# Mutations in a minibinder against a YopX domain protein

The target is a YopX protein domain-containing protein from Megasphaera.

Target sequence: MDTQWIDYRAWHHDKKVMIHVSEIDFRKHRIKGRAKDEVISARFDEVTLMPWTTYYDDSHDDVMIYEGDIVEVTHKDMKKRFVIDNEMGILLARCIADDLYPFVTFDLAMLLDDDERIKVIGNAYENPELLEMKEV

Starting binder sequence: MRGIKDKKLRERATYLFNKILKFVAFGDPEELEETMKQVRETFKDHPDDYKYFMEELDKRLNP

The predicted pose of the binder on its target:
């Protein structure tokens, strides 16, 4: 079977790089993966692990959606940004920079219907600037 | 929606609750009104569960 159901990326706190994880060693508490052209090994406490949600965005590239991703979602003529989060095992979309309801959070599954189009535009670690409220 | 005992009603309520929150996030009053019509129909024979649903919604939108 060529179906992949488990995938992780890892943000290295000190190196400030995103690691595309290839190995997780639960005995040694280490991960190993590739960042750019380099193979990196790191301890669990040196990284933040971000599981793949098992969902893809609606772009022509079918980008994998990970926890910590920032998505732009189009509903009719409205566009809003959400960060993909996990609370107690529930995948959530959390509003970014919403003046009226800055903490509205709902089940990610509500954005996976045909009525909305999701596009990954970055993540909270490589693109923290995307989390800021836009001045008008 | 843990306060709703009937599993099928609870699953429907959870779906509608999250749908309301989504349309609040987008600011879509037309879809909000339509979703609220579905809430009222869903709970028409379940007034205690309707009260619970509306109380939980108010808590989420007015923390």
């Amino acid at each position: 079977m060529d179906t992949q159901w488990i995938d992780y990326r890892a943000w290295h706190h000190d190196k400030k790089v995103m690691i595309h994880v290839s190995e997780i060693d639960f005995r040694k508490h280490r991960i190993k993966g590739r960042a750019k052209d380099e193979v990196i090994s790191a301890r669990f406490d040196e990284v933040t692990l971000m599981p793949w949600t098992t969902y893809y965005d609606d772009s022509h590239d079918d980008v994998m959606i990970y926890e910590g991703d920032i998505v732009e979602v189009t509903h009719k003529d409205m566009k809003k940004r959400f960060v993909i989060d996990n609370e107690m095992g529930i995948l959530l979309a959390r509003c970014i920079a919403d003046d009226l309801y800055p903490f509205v959070t709902f089940d990610l599954a509500m954005l996976l219907d045909d009525d909305e189009r999701i596009k990954v535009i970055g993540n909270a670690y490589e693109n923290p600037e995307l989390l800021e409220m836009k001045e008008v | 929606m843990r306060g709703i005992k009937d599993k099928k009603l609870r699953e429907r309520a959870t779906y509608l609750f999250n749908k309301i929150l989504k349309f609040v996030a987008f600011g879509d009053p037309e879809e909000l009104e339509e979703t609220m019509k579905q809430v009222r129909e869903t709970f028409k024979d379940h007034p205690d569960d309707y009260k619970y649903f509306m109380e939980e919604l108010d808590k989420r939108l007015n923390p």

All structures and binding effects described here are predicted by computation, and none has been measured.

1. The first variant carries Y15L, at a tyrosine in the binder's first helix that rests against target M110. Predicted binding is essentially unchanged, and the starting design is kept. Leucine also reaches M110, which suggests that this contact does not require an aromatic ring.

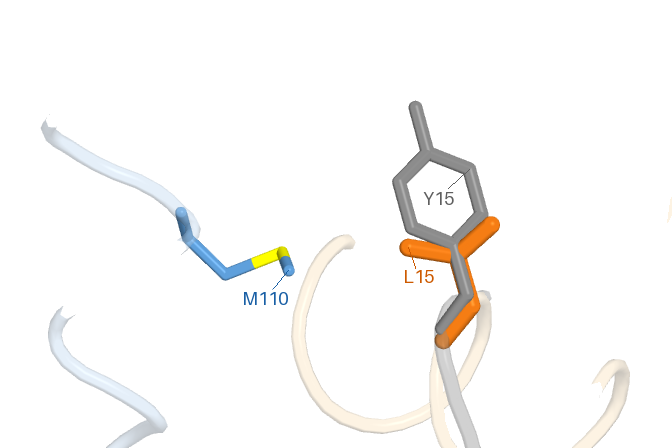
Y15L beside target M110, with the old side chain in gray, the new one in orange and the target in blue. Dashes in these pictures mark polar contacts in a single prediction; only those that persist from model to model count as bonds in the text.

2. The next variant combines N18Q, F26L and D49Y. Binder N18 touches target F106 and M110 and hydrogen-bonds to the D107 backbone. Binder F26 lies against target V73, H75, M78, K80, F82 and L111, while D49, in the binder's third helix, has no lasting target contact. The variant ranks better and becomes the best design so far. Q18 keeps the hydrogen bond, L26 meets target H75, K80, F82 and E116, and binder K19, A25 and R60 gain contacts with target M110, F106 and T105, respectively. The smaller leucine may let the helix settle more favorably, but no mutation can be credited separately.

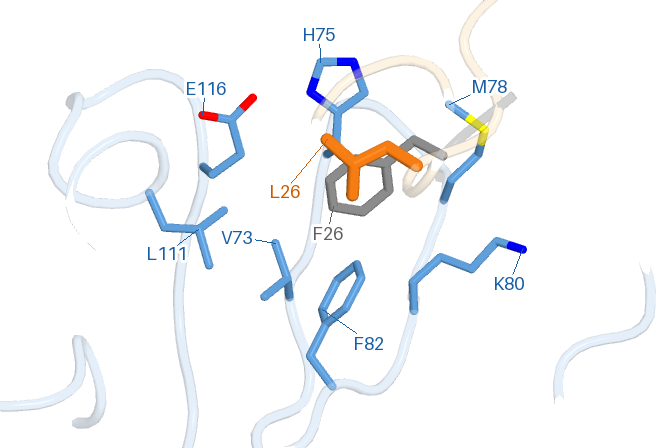
F26L among target V73, H75, M78, K80, F82, L111 and E116.

3. F23K replaces a first-helix phenylalanine that leans on target H75. Predicted affinity decreases sharply. The lysine forms a salt bridge with target E116 but leaves H75, and binder L26 and D28 lose touch with target K80 and M78, respectively. The ion pair apparently cannot make up for the packing that the ring supports.

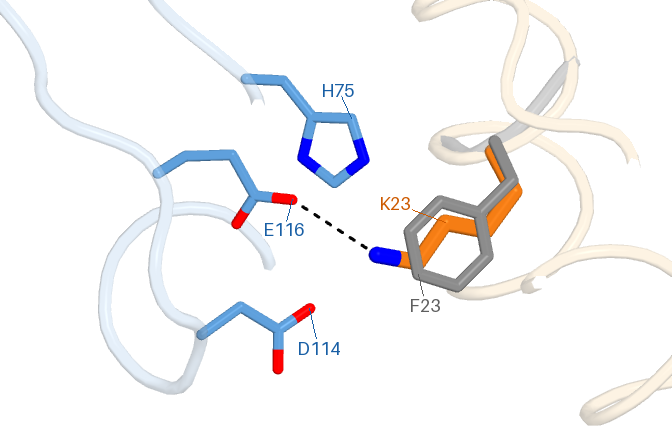
F23K with target H75, D114 and E116.

4. Y15L, Q18Y and A25M are made together in the first helix. Binder Y15 and Q18 both touch target M110, Q18 also bonds to the target's D107 backbone, and binder A25 faces target F82 and F106. This is a far poorer predicted binder. It cannot be placed on the target with confidence, so its contacts are unknown. Since Y15L alone is tolerated, crowding by the larger residue at 18, at 25 or at both is a plausible cause.

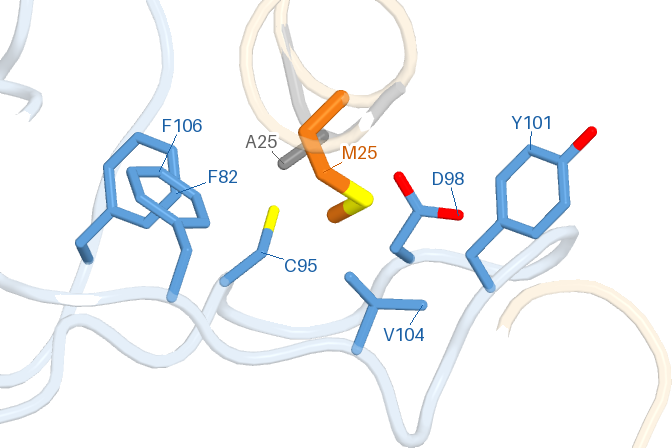
A25M with target F82, C95, D98, Y101, V104 and F106.

5. This variant carries L21K, L26F and N62A. Binder L21 grazes target V104, T105 and F106, binder L26 sits by target H75 and F82, and N62, in the binder's tail, has no steady partner. The combination ranks far worse. K21 reaches target F106 and the T105 backbone, and F26 regains target V73 and M78. However, binder K22 and A25 lose their packing against target M110 and F82, and binder R60 loses its bond to the T105 backbone. The new contacts seem to displace more useful ones.

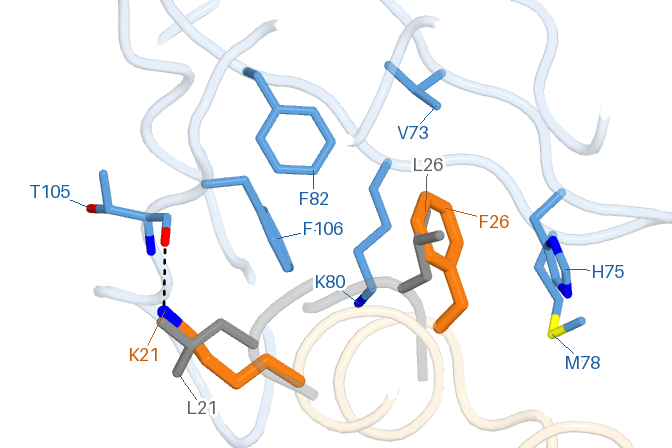
L26F and L21K with target V73, H75, M78, K80, F82, T105 and F106.

6. Y15K and Q18M alter two neighbors of target M110, and L61V shortens a third-helix residue that skims target Y101, F103 and V104. Together they are predicted to impair binding. K15 makes only glancing contact with M110, and V61 rests on Y101. M18 touches target F106, D107 and M110 but lacks the hydrogen bond to the D107 backbone. That loss may contribute, though it is not isolated here.

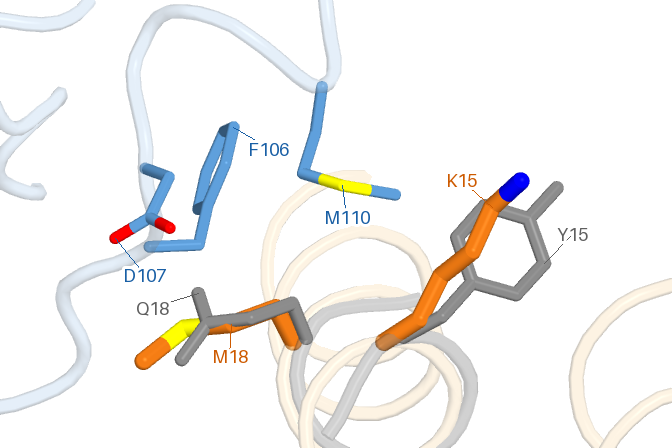
Q18M and Y15K with target F106, D107 and M110.

7. V24A trims a first-helix valine that contacts target Y101. Predicted affinity increases, and the mutation is carried forward. Alanine still touches Y101, while binder L61 gains target V104 and binder P63 slips away from target F103. The smaller side chain probably lets the end of the third helix shift against the target, and alanine also suits a helix better than the β-branched valine does.

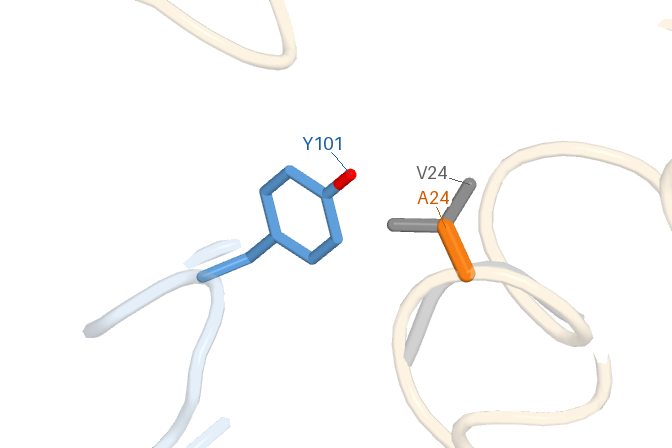
V24A beside target Y101.

8. F17L and I20A in the first helix accompany K37A in the second. None of the original residues is in steady contact with the target. The variant is a better predicted binder and becomes the best design so far. The replacements make no steady target contact either, so the contacts do not explain the gain. An effect on how the binder's own helices pack is possible.

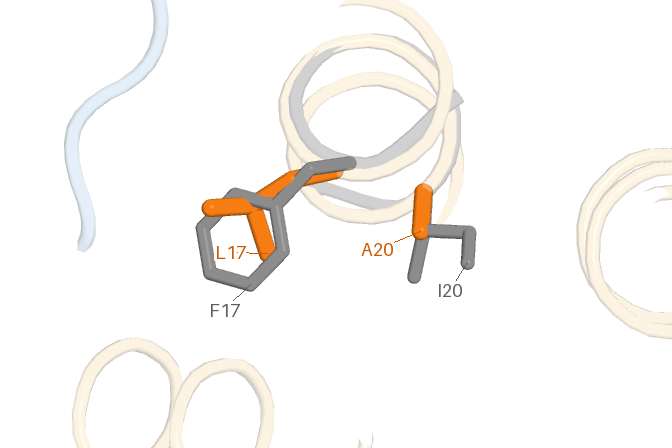
F17L and I20A, with no target residue near enough to be drawn.

9. Q18N and L26F restore two starting residues, and K19R is added. Binder Q18 and K19 lie against target M110, and binder L26 now touches target V73, H75, K80, F82 and E116. The variant ranks worse than the best design so far. N18 keeps the bond to the target's D107 backbone, but R19 only brushes M110. F26 reaches target M78 and leaves E116, and binder A25 loses target F106. As in variant 5, phenylalanine at 26 coincides with a lost A25 contact, hinting that the ring holds this turn away from the target.

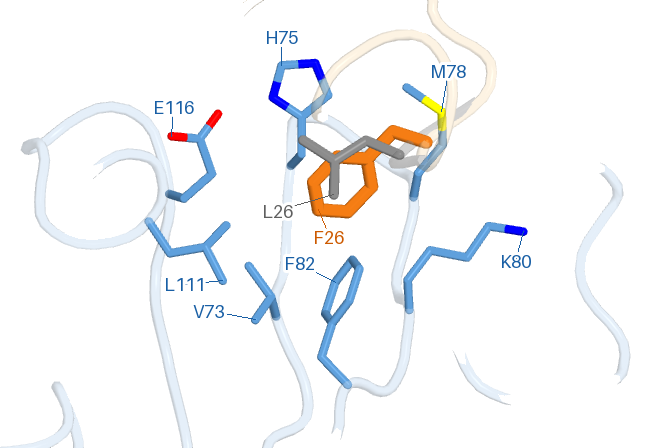
L26F among target V73, H75, M78, K80, F82, L111 and E116.

10. K22I changes a first-helix lysine that runs along target F106, M110 and L111, hydrogen-bonds to the M110 backbone and forms a salt bridge with E116. The mutation is predicted to impair binding. Isoleucine retains only the packing against F106 and M110. The lost polar interactions are one possible cause, and an awkward fit of the β-branched side chain is another.

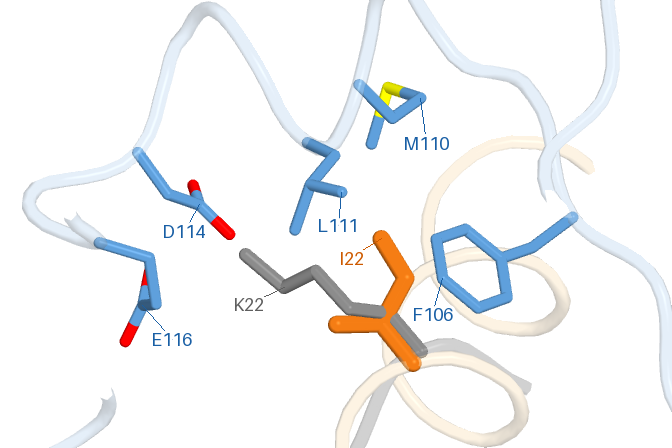
K22I with target F106, M110, L111, D114 and E116.

11. K22F replaces the same lysine, together with A24I, next to target Y101, and G27V, at a loop glycine that just reaches target M78. The result is a much poorer predicted binder. F22 keeps the lysine's neighbors without its polar bonds, I24 stays on Y101, and V27 grazes target M78 and K80. Binder Y15 loses target M110, and binder L26 loses target V73 and K80. The added bulk probably unseats the helix, and valine may also strain the loop.

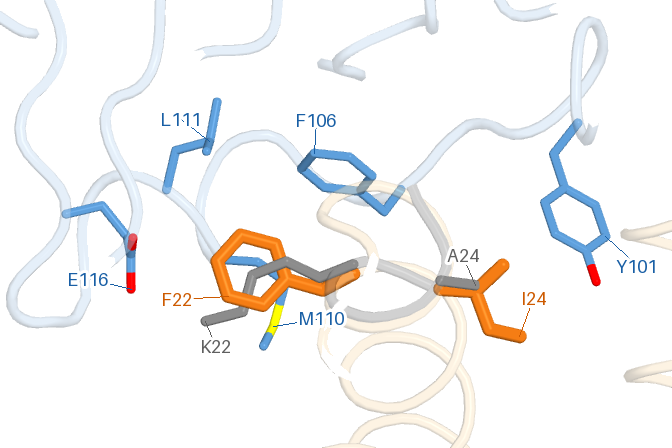
K22F and A24I with target Y101, F106, M110, L111 and E116.

12. Q18N, K22A and P29V change the amide bonded to target D107, the lysine paired with target E116, and a second-helix proline with no steady target contact. The variant ranks about the same and is not adopted. N18 keeps its hydrogen bond, and A22 touches only target F106 and M110. Binder L21 gains target V104 and F106 and binder L26 gains target L111, while some other contacts lapse. The lysine's polar bonds thus appear dispensable in this setting, perhaps because alanine allows a compensating repacking that isoleucine and phenylalanine do not.

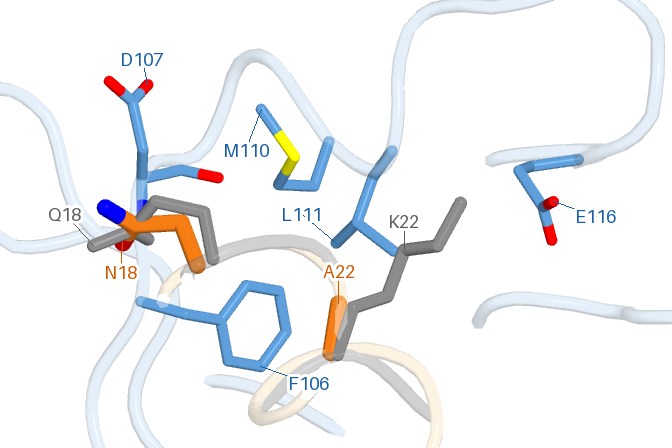
K22A and Q18N with target F106, D107, M110, L111 and E116.

13. Q18R alone replaces the glutamine that touches target D107 and M110 and bonds to the D107 backbone. There is a large decrease in predicted affinity. Arginine forms a salt bridge with D107 but gives up the backbone bond. Binder Y15 and K19 both leave M110, and binder K22 leaves target L111. A compact amide seems to fit here better than a long side chain of complementary charge.

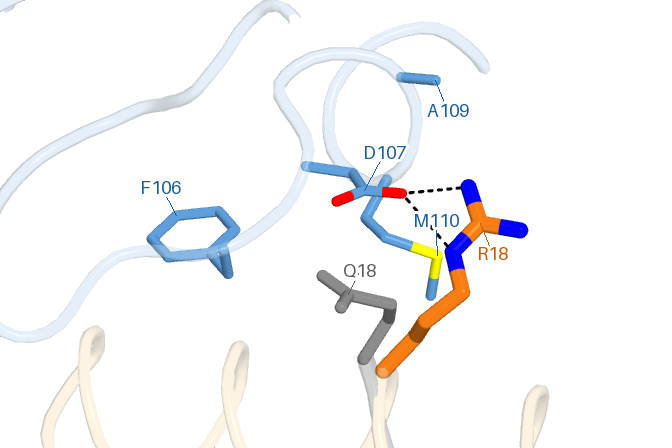
Q18R with target F106, D107, A109 and M110.

14. D28E lengthens a loop aspartate that hydrogen-bonds to target H75, touches M78 and forms a salt bridge with K76. The variant ranks far worse. Glutamate keeps the H75 and M78 contacts but loses the salt bridge, and binder L26 loses target E116. Because the charge is unchanged, the likely explanation is geometric: the shorter side chain places its carboxylate where it can serve both H75 and K76.

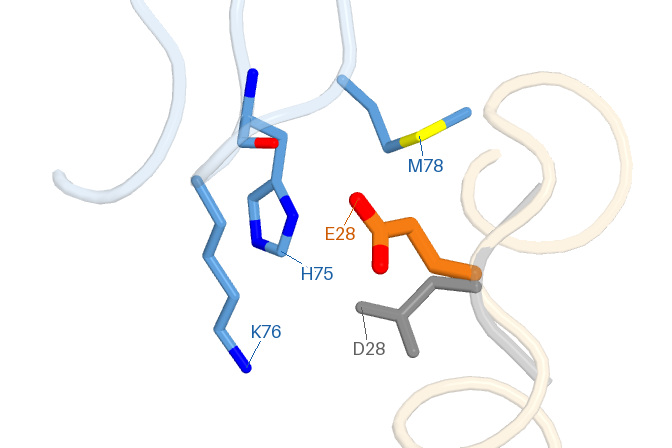
D28E with target H75, K76 and M78.

15. G27D, E30Q and P63S alter residues at the fringe of the interface. The glycine lightly touches target M78, the second-helix glutamate target K76, and the terminal proline target P102, F103 and V104. Predicted affinity decreases. D27 skims target M78 and K80, Q30 has no steady partner, S63 grazes target F103, and binder D28 loses M78. Replacing the flexible glycine may disturb the loop that carries D28, although the other mutations could share the cost.

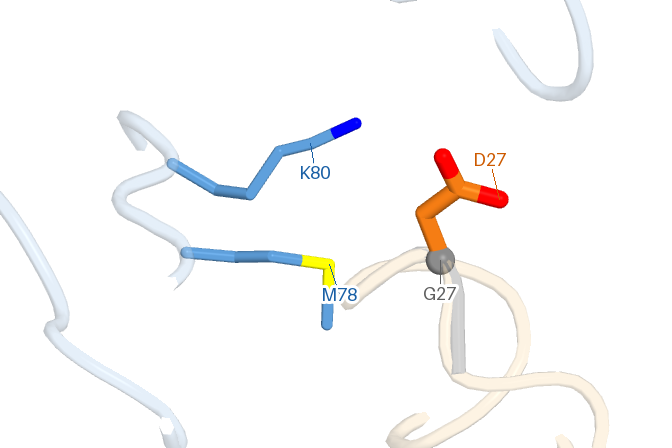
G27D with target M78 and K80.

16. Q18L and K19R change residues that lie against target M110, and L61M changes one that rests on target Y101 and V104. The set is predicted to impair binding severely. L18 touches target F106, D107 and M110 without the backbone hydrogen bond, R19 hardly reaches M110, and M61 keeps only Y101. Binder A25 also loses F106. The missing hydrogen bond is a plausible contributor, as in variants 6 and 13.

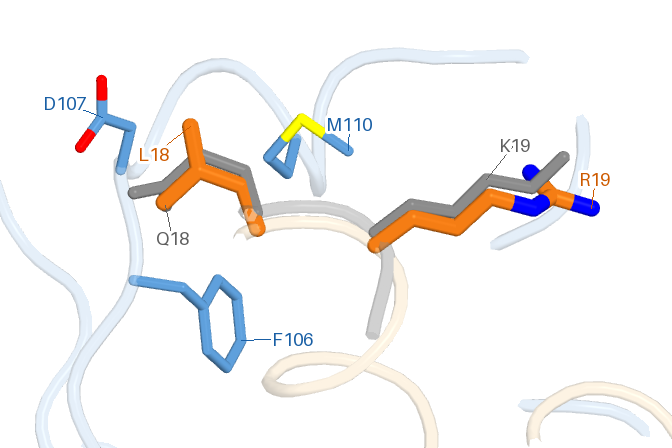
Q18L and K19R with target F106, D107 and M110.

The best design overall is variant 8, which carries F17L, N18Q, I20A, V24A, F26L, K37A and D49Y. It ranks far better than the starting design, and its interface is predicted with confidence.

Final binder sequence: MRGIKDKKLRERATYLLQKALKFAALGDPEELEETMAQVRETFKDHPDYYKYFMEELDKRLNP

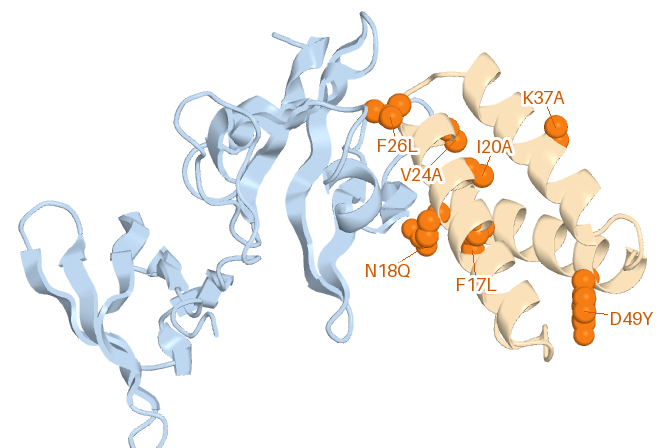
The final complex, with the target in pale blue, the binder in pale orange and the side chains that differ from the start as orange spheres.

The predictions favor a binder whose first helix lies closely against the target's nonpolar F82, F106 and M110. At binder position 18 they favor an amide, such as glutamine, that hydrogen-bonds to the target's D107 backbone. The following turns do best with phenylalanine at 23 against target H75, alanine at 24 and 25, and leucine at 26, although the evidence for 25 and 26 comes only from combined mutations. Lysine suits position 22, where it offers both packing and a salt bridge to target E116, but alanine is tolerated in one combination. Position 15 accepts tyrosine or leucine.

Beyond that helix, the predictions favor glycine at 27 and aspartate at 28, the latter engaging target H75 and K76. Binder E31 also pairs with K76, while binder R60 and L61 meet target T105, Y101 and V104.

The single mutations predicted to impair binding are arginine at 18, isoleucine at 22, lysine at 23 and glutamate at 28. Combinations that put a large nonpolar residue at 18 or add bulk at 24 through 27 also rank worse. Against this target, a new salt bridge is not expected to help when it comes at the cost of the surrounding fit.